Any binder for this site has to reconcile two kinds of chemistry, because hydrophobic side chains lie among charged ones across a surface of helices, strands and loops. Covering a greasy patch releases water favorably, but burying a charge without a partner is costly. The target is a winged helix-turn-helix transcriptional regulator from an unclassified Streptomyces, possibly just one domain of it, and the binder is a nanobody. However plausible they seem, all structures and binding effects here are computed, not measured.

Target sequence: MPEEVEEARRQMCRVLTTISGRWKMEILRLLNERTHRFGEFRHEIPQVTQHMLTKQLRELESDGLMDRTVYAEVSPRVESTLTDKARSP

Starting nanobody: QVQLQESGGGLVQPGGSLRLSCSASGSISRFDLMGWYRQALGKQRELVANITRSGNAAYIDSVKGRFTISRDNAKNMVYLQMNSLKPEDTAVYFCNAQRYGVDSDSPDENYWGQGTQVTVSS

Numbering runs sequentially along each chain, with no antibody scheme. Every substitution is in the nanobody, mostly in the heart of its binding loops, CDR1 to CDR3. Each variant is built on and compared with the reference, the best design so far. Initially that is the starting nanobody, which cannot be placed reliably on the target.

Is p.Val102Asn, at a CDR3 position with no assignable contacts, worth pursuing? No, it is predicted to bind worse. Exchanging a small hydrophobic group for an amide leaves the placement uncertain, so no contact explains the decline.

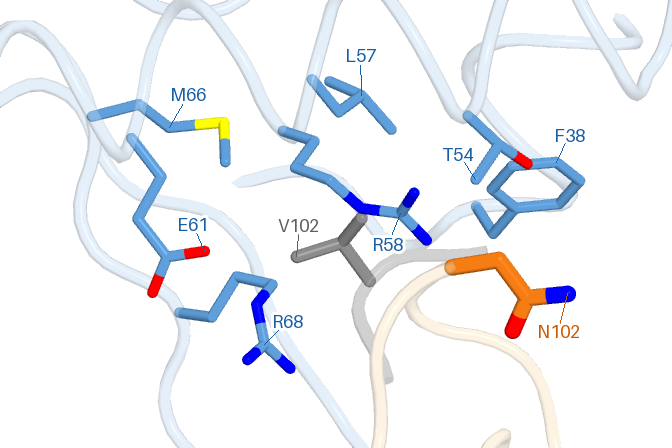
The p.Val102Asn site near target Phe38, Leu57 and Glu61, with the old side chain gray, the new one orange and target residues blue. These views use one predicted model apiece and draw its polar contacts as dashes; the description keeps to bonds found in a majority of the models.

Suppose p.Leu33Tyr + p.Ile51Val replaces a CDR1 and a CDR2 residue, neither with known partners. Would that be an upgrade? No, a predicted downgrade. One side chain grows and the other shrinks, but the complex remains undefined and the cause is unclear.

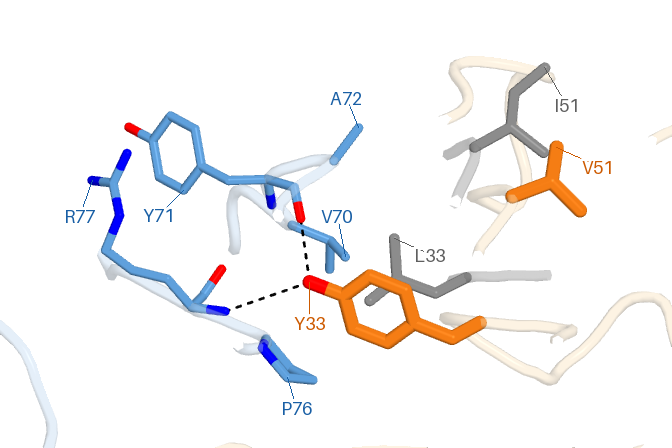
The p.Leu33Tyr + p.Ile51Val substitutions near target Val70, Tyr71, Ala72 and Pro76.

Is binding preserved, improved or reduced by p.Leu33Met + p.Ala57Trp + p.Tyr100Lys + p.Asp105Glu, at positions across all three loops that also lack established contacts? Reduced, in the prediction. The added bulk and positive charge bring no dependable binding mode, and the individual effects cannot be separated.

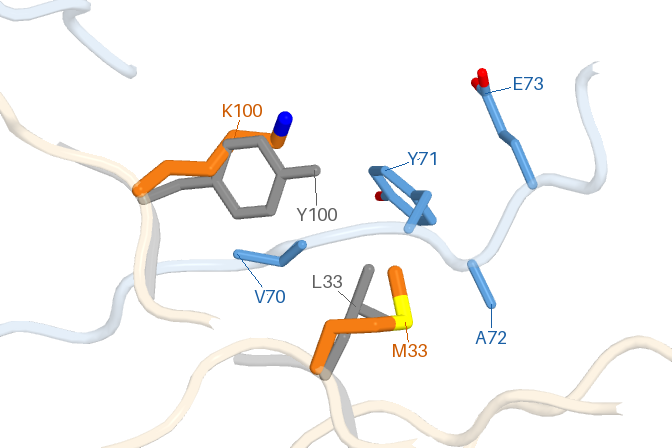
The p.Tyr100Lys and p.Leu33Met substitutions near target Val70 to Glu73, with the old binder laid onto the new pose.

Is p.Asn56Gln + p.Ala57Asn, at CDR2 neighbors with no defined partners, worth pursuing? Yes, it is predicted to bind far better and becomes the reference. A credible complex emerges, in which Gln56 rests against target Ala72 and hydrogen-bonds to its backbone, while Asn57 only grazes that residue. Glutamine's extra methylene probably brings its amide within reach of the target loop.

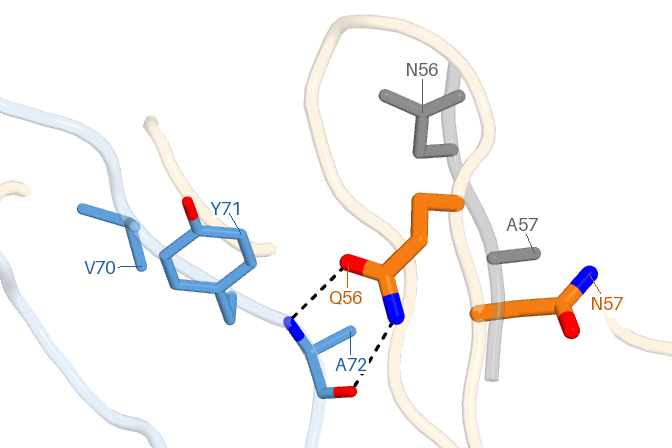
The p.Asn56Gln + p.Ala57Asn substitutions beside target Val70, Tyr71 and Ala72.

Suppose the substitutions are p.Phe31Tyr + p.Thr52Val + p.Tyr100Phe + p.Val102Tyr. Phe31 has no lasting contact, and Thr52 meets target Ala72. Tyr100 covers target Val70 and Val78 and bonds through its backbone to target Arg68, while Val102 lies against target Leu57, Arg58, Glu61, Met66 and Arg68. Would this be an upgrade? Yes, a predicted upgrade, and all four carry forward.

Tyr31 still has no steady partner, but Val52 adds target Tyr71 and Phe100 adds target Pro76. Tyr102 keeps the valine's neighbors, reaches target Phe38 and hydrogen-bonds to target Glu61. The binder's Ser104 gains a hydrogen bond to target Arg37 and contact with target Arg77 and Val78. Its Arg99 is no longer near the like-charged target Arg68, though Asp103 loses target Thr54 and a salt bridge to target Arg58. Fuller hydrophobic coverage plausibly contributes, but no single substitution can take the credit.

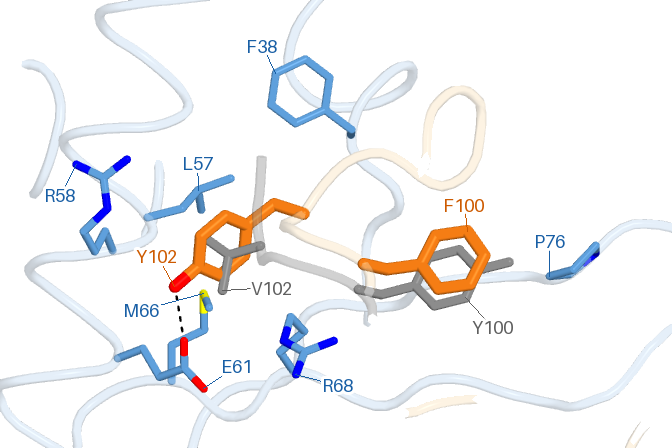
The p.Val102Tyr and p.Tyr100Phe substitutions among target Phe38, Glu61, Arg68 and Pro76.

Leu33 sits against target Ala72 and Pro76, and Gly101 skims target Arg68 and Val78. Is binding preserved, improved or reduced by p.Leu33Ile + p.Gly101Met? Predicted binding is reduced. Ile33 trades target Ala72 for Val70, and Met101 makes only glancing contacts, now including target Thr54 and Arg58. The binder's Arg99 approaches target Arg68 again, and Ser104 loses its bond to target Arg37. A disturbed CDR3 and renewed charge repulsion may be responsible.

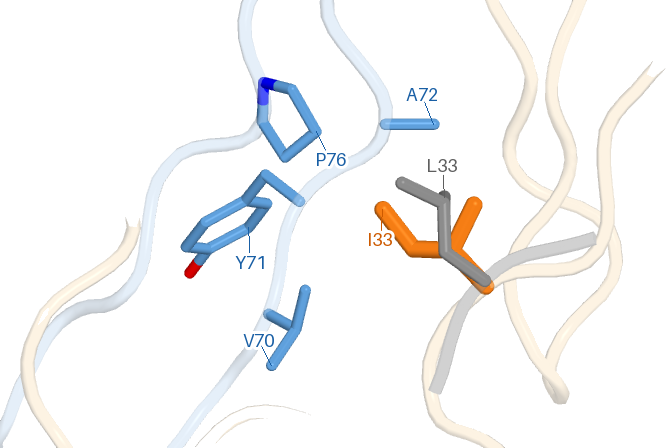
The p.Leu33Ile substitution beside target Val70, Ala72 and Pro76.

Gln56 contacts target Ala72 and bonds to its backbone. Is p.Gln56Asn worth pursuing? No, it is predicted to bind far worse. Asn56 loses the hydrogen bond and hardly reaches the alanine. The same amide on a shorter chain appears insufficient, which suggests that Gln56 drives much of the earlier CDR2 gain.

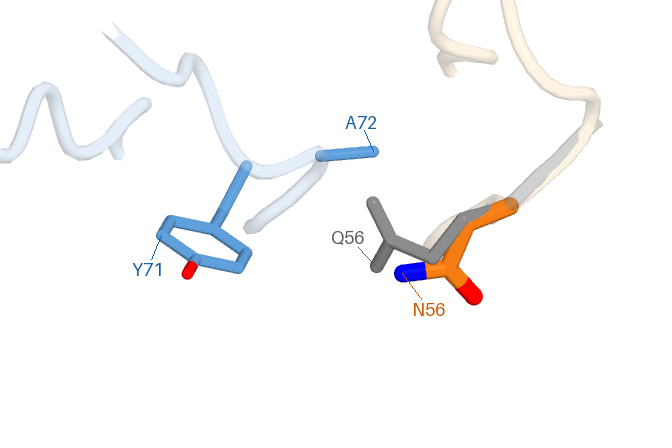
The p.Gln56Asn substitution beside target Tyr71 and Ala72.

Suppose the variant is p.Asn50Met + p.Gln56Tyr + p.Tyr59Val + p.Tyr102Asp. Asn50 and Gln56 flank target Ala72, bonding to the backbone of target Glu73 and Ala72 respectively. Tyr59 brushes target Val74, and Tyr102 occupies the patch around target Leu57 and Glu61. Would this be an upgrade? No, a large predicted downgrade, with no reliable placement. Both CDR2 amides are gone, and a carboxylate would face target Glu61, so several causes are plausible.

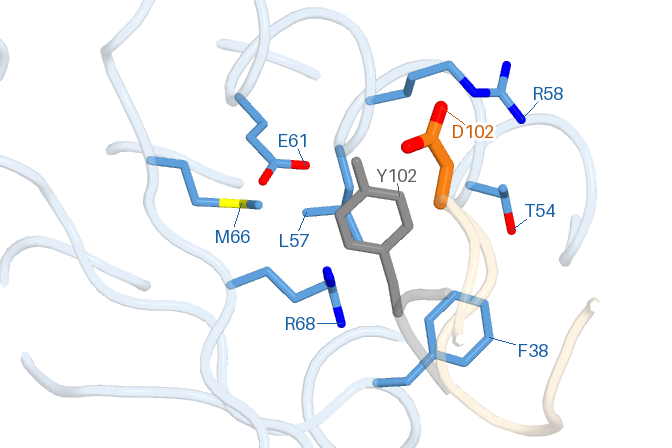
The p.Tyr102Asp site near target Phe38, Leu57 and Glu61, with the variant laid onto the earlier design's pose.

Is binding preserved, improved or reduced by p.Leu33Asn + p.Asn50Asp + p.Gly101Asn + p.Tyr102Ile? The original residues respectively touch target Ala72 and Pro76, bond to the target Glu73 backbone, skim target Arg68 and Val78, and bond to target Glu61. Predicted binding is greatly reduced, and the complex becomes uncertain. Asp50 lacks asparagine's side-chain donor, Asn33 gives up hydrophobic surface, and Ile102 has neither ring nor hydroxyl. Any of these could matter.

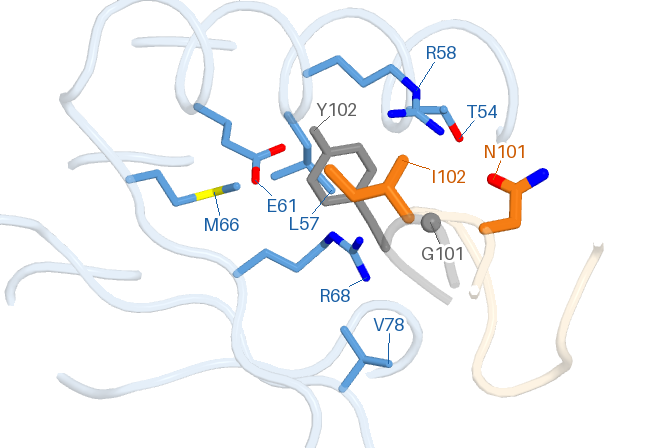
The p.Tyr102Ile and p.Gly101Asn substitutions near target Leu57, Glu61, Arg68 and Val78.

Asp32 forms a salt bridge with target Arg68 and touches target Val70. Val52 meets target Tyr71 and Ala72, Gln56 bonds to the target loop, and Asp103 leans on target Phe38. Is p.Asp32Val + p.Val52Ile + p.Gln56Asn + p.Asp103Met worth pursuing? No, it is expected to bind far worse, and its position cannot be trusted. Shortening Gln56 is already damaging alone, and removing the salt bridge may add to the harm.

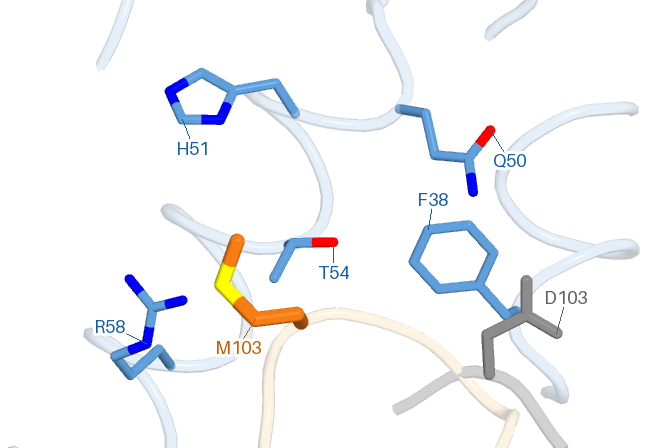
The p.Asp103Met site near target Phe38, Thr54 and Arg58, with the variant laid onto the earlier design's pose.

Suppose p.Tyr59Val + p.Tyr102Thr replaces one tyrosine that brushes target Val74 and another that spans target Phe38, Leu57, Glu61 and their neighbors. Would that be an upgrade? No, a large predicted downgrade, without a dependable complex. Threonine keeps a hydroxyl but lacks the ring's reach. Position 102 is the likelier cause given its broad contacts, although Tyr59 could help support CDR2.

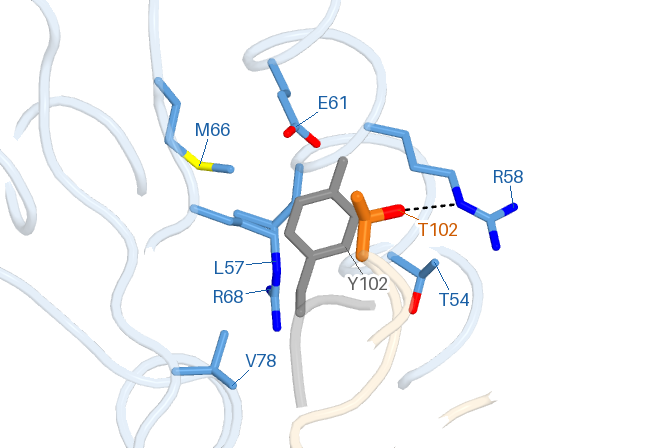
The p.Tyr102Thr substitution near target Leu57, Arg58, Glu61 and Met66.

Ser106, in CDR3, has no persistent target contact. Is binding preserved, improved or reduced by p.Ser106Pro? Improved, in the prediction, making this variant the reference. Pro106 also stays clear of the target, and the binder's Ser104 even loses its bond to target Arg37 and its contact with target Arg77. The contacts do not explain the gain. Proline restricts backbone rotation, so it may favor a loop shape suited to binding.

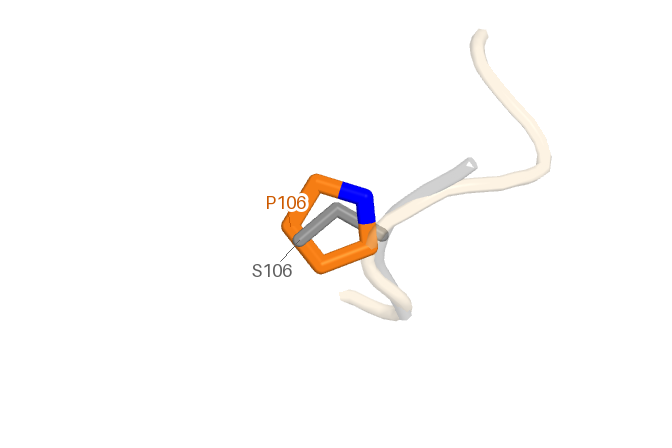
The p.Ser106Pro substitution, with no target residue close enough to be drawn.

Asn57 grazes target Ala72, while Phe100 covers target Val70, Pro76 and Val78 and bonds through its backbone to target Arg68. Is p.Asn57Ala + p.Phe100Tyr worth pursuing? No, it is predicted to bind worse. Both restored residues keep those contacts, but the binder's Ser104 loses a hydrogen bond to the target Pro76 backbone. A hydroxyl may sit poorly on this nonpolar patch, though an effect of Ala57 cannot be excluded.

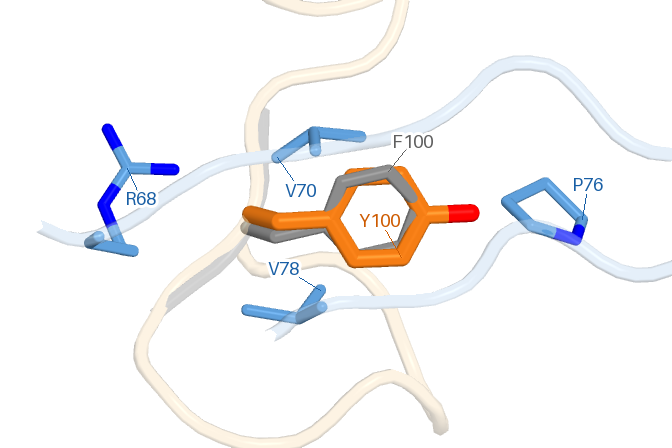
The p.Phe100Tyr substitution among target Arg68, Val70, Pro76 and Val78.

Suppose the variant is p.Asn50Asp + p.Tyr59Leu + p.Tyr102Phe + p.Asp103Lys. The outgoing residues respectively bond to the target Glu73 backbone, brush target Val74, bond to target Glu61 and touch target Phe38. Would this be an upgrade? No, a large predicted downgrade, and the placement is unresolved. Phe102 retains the ring but cannot supply the hydroxyl bond. With Asp50 near an acidic residue and Lys103 entering an arginine-rich region, the hydroxyl's own value remains uncertain.

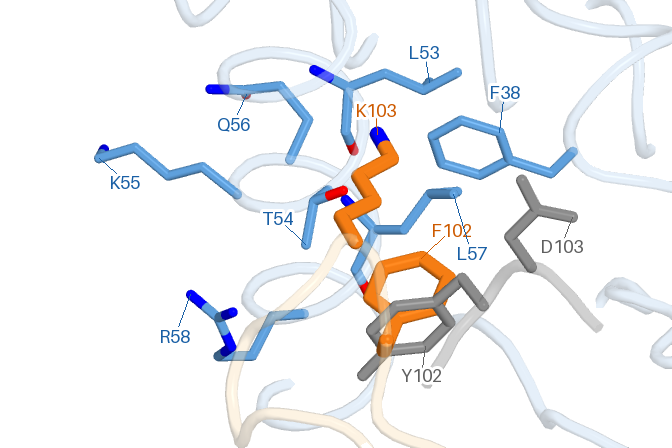
The p.Tyr102Phe and p.Asp103Lys substitutions near target Phe38, Lys55 and Arg58, with the variant laid onto the earlier design's pose.

Val52 lies along target Val70 to Ala72, Gln56 bonds to target Ala72, Gln98 just reaches target Pro76, and Phe100 covers the adjoining hydrophobic patch. Is binding preserved, improved or reduced by p.Val52Ile + p.Gln56Ala + p.Gln98Val + p.Phe100Asp? Greatly reduced, as modelled, with no convincing complex. Alanine cannot make the glutamine's bond, and aspartate would put a charge against valines and proline. Either could account for the loss.

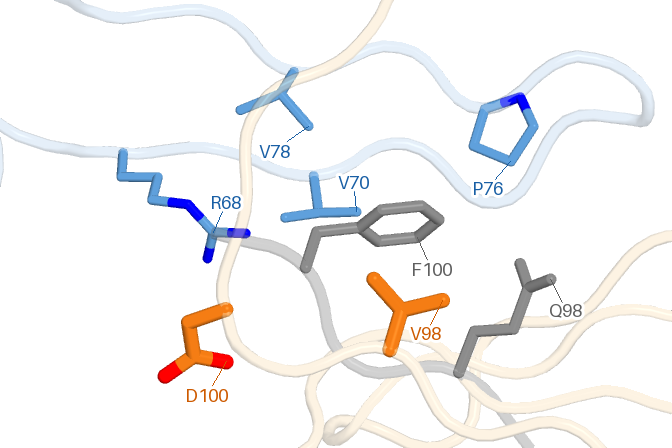
The p.Phe100Asp and p.Gln98Val substitutions near target Val70, Pro76 and Val78.

Asp32 pairs with target Arg68, Asn50 bonds to the target Glu73 backbone, Ala58 meets target Ala72 and Glu73, and Gly101 skims target Arg68 and Val78. Is p.Asp32Glu + p.Asn50Lys + p.Ala58Gly + p.Gly101Ala worth pursuing? No, it is predicted to bind far worse and cannot be positioned reliably. Longer side chains at 32 and 50 may misalign the polar contacts even where charges look complementary, and Gly58 gives up a contacting methyl group.

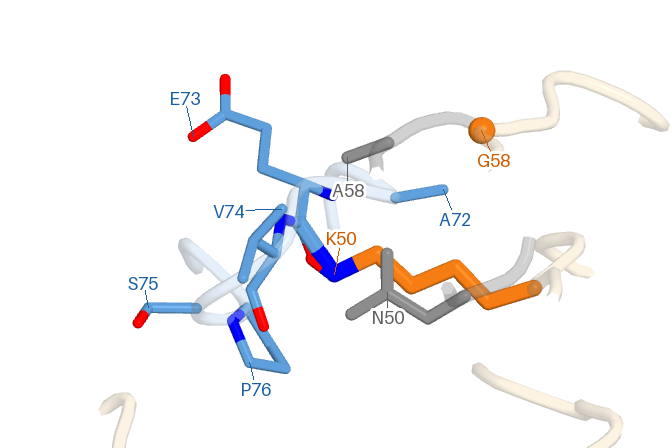
The p.Asn50Lys and p.Ala58Gly substitutions beside target Ala72, Glu73 and Val74.

The best design overall carries p.Phe31Tyr + p.Thr52Val + p.Asn56Gln + p.Ala57Asn + p.Tyr100Phe + p.Val102Tyr + p.Ser106Pro. It is predicted to bind far better than the starting nanobody, with moderate confidence in its interface.

Final nanobody: QVQLQESGGGLVQPGGSLRLSCSASGSISRYDLMGWYRQALGKQRELVANIVRSGQNAYIDSVKGRFTISRDNAKNMVYLQMNSLKPEDTAVYFCNAQRFGYDSDPPDENYWGQGTQVTVSS

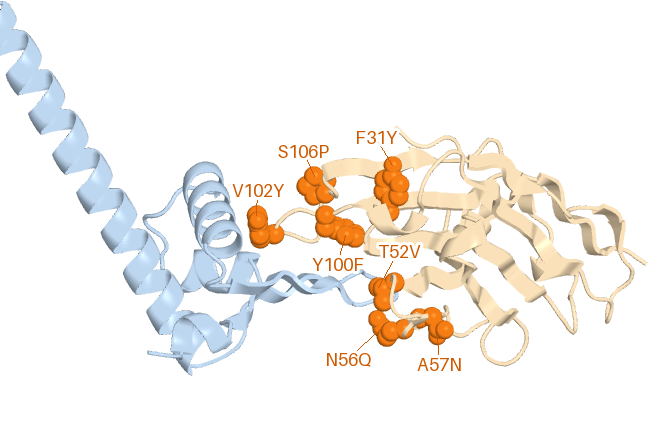
The whole final complex, with the target pale blue, the binder pale orange and side chains that differ from the start as orange spheres.

For this target, the predictions favor a binder that combines hydrogen bonds to the loop backbone with hydrophobic cover. The clearest requirement is an amide with glutamine's reach at binder position 56, bonding to target Ala72. Asn50 and Ser104 bond to the backbone of target Glu73 and Pro76. Around them, the binder's Leu33, Val52 and Ala58 enclose target Ala72, and framework residues Leu47 and Ile60 cover target Val74.

In CDR3, the favored side chains are a nonpolar ring at 100, over target Val70, Pro76 and Val78, and a tyrosine at 102, spanning the patch around target Leu57 and bonding to target Glu61. Proline at 106 helps without touching the target. The binder's Asp103 rests on target Phe38, and Asp32 supplies the counter-charge for target Arg68.

The predictions argue most directly against shortening Gln56. They also discourage replacing Asn50 or Tyr102, enlarging Gly101, putting charge at 100 and bringing the binder's Arg99 close to target Arg68, although that evidence comes only from combined substitutions.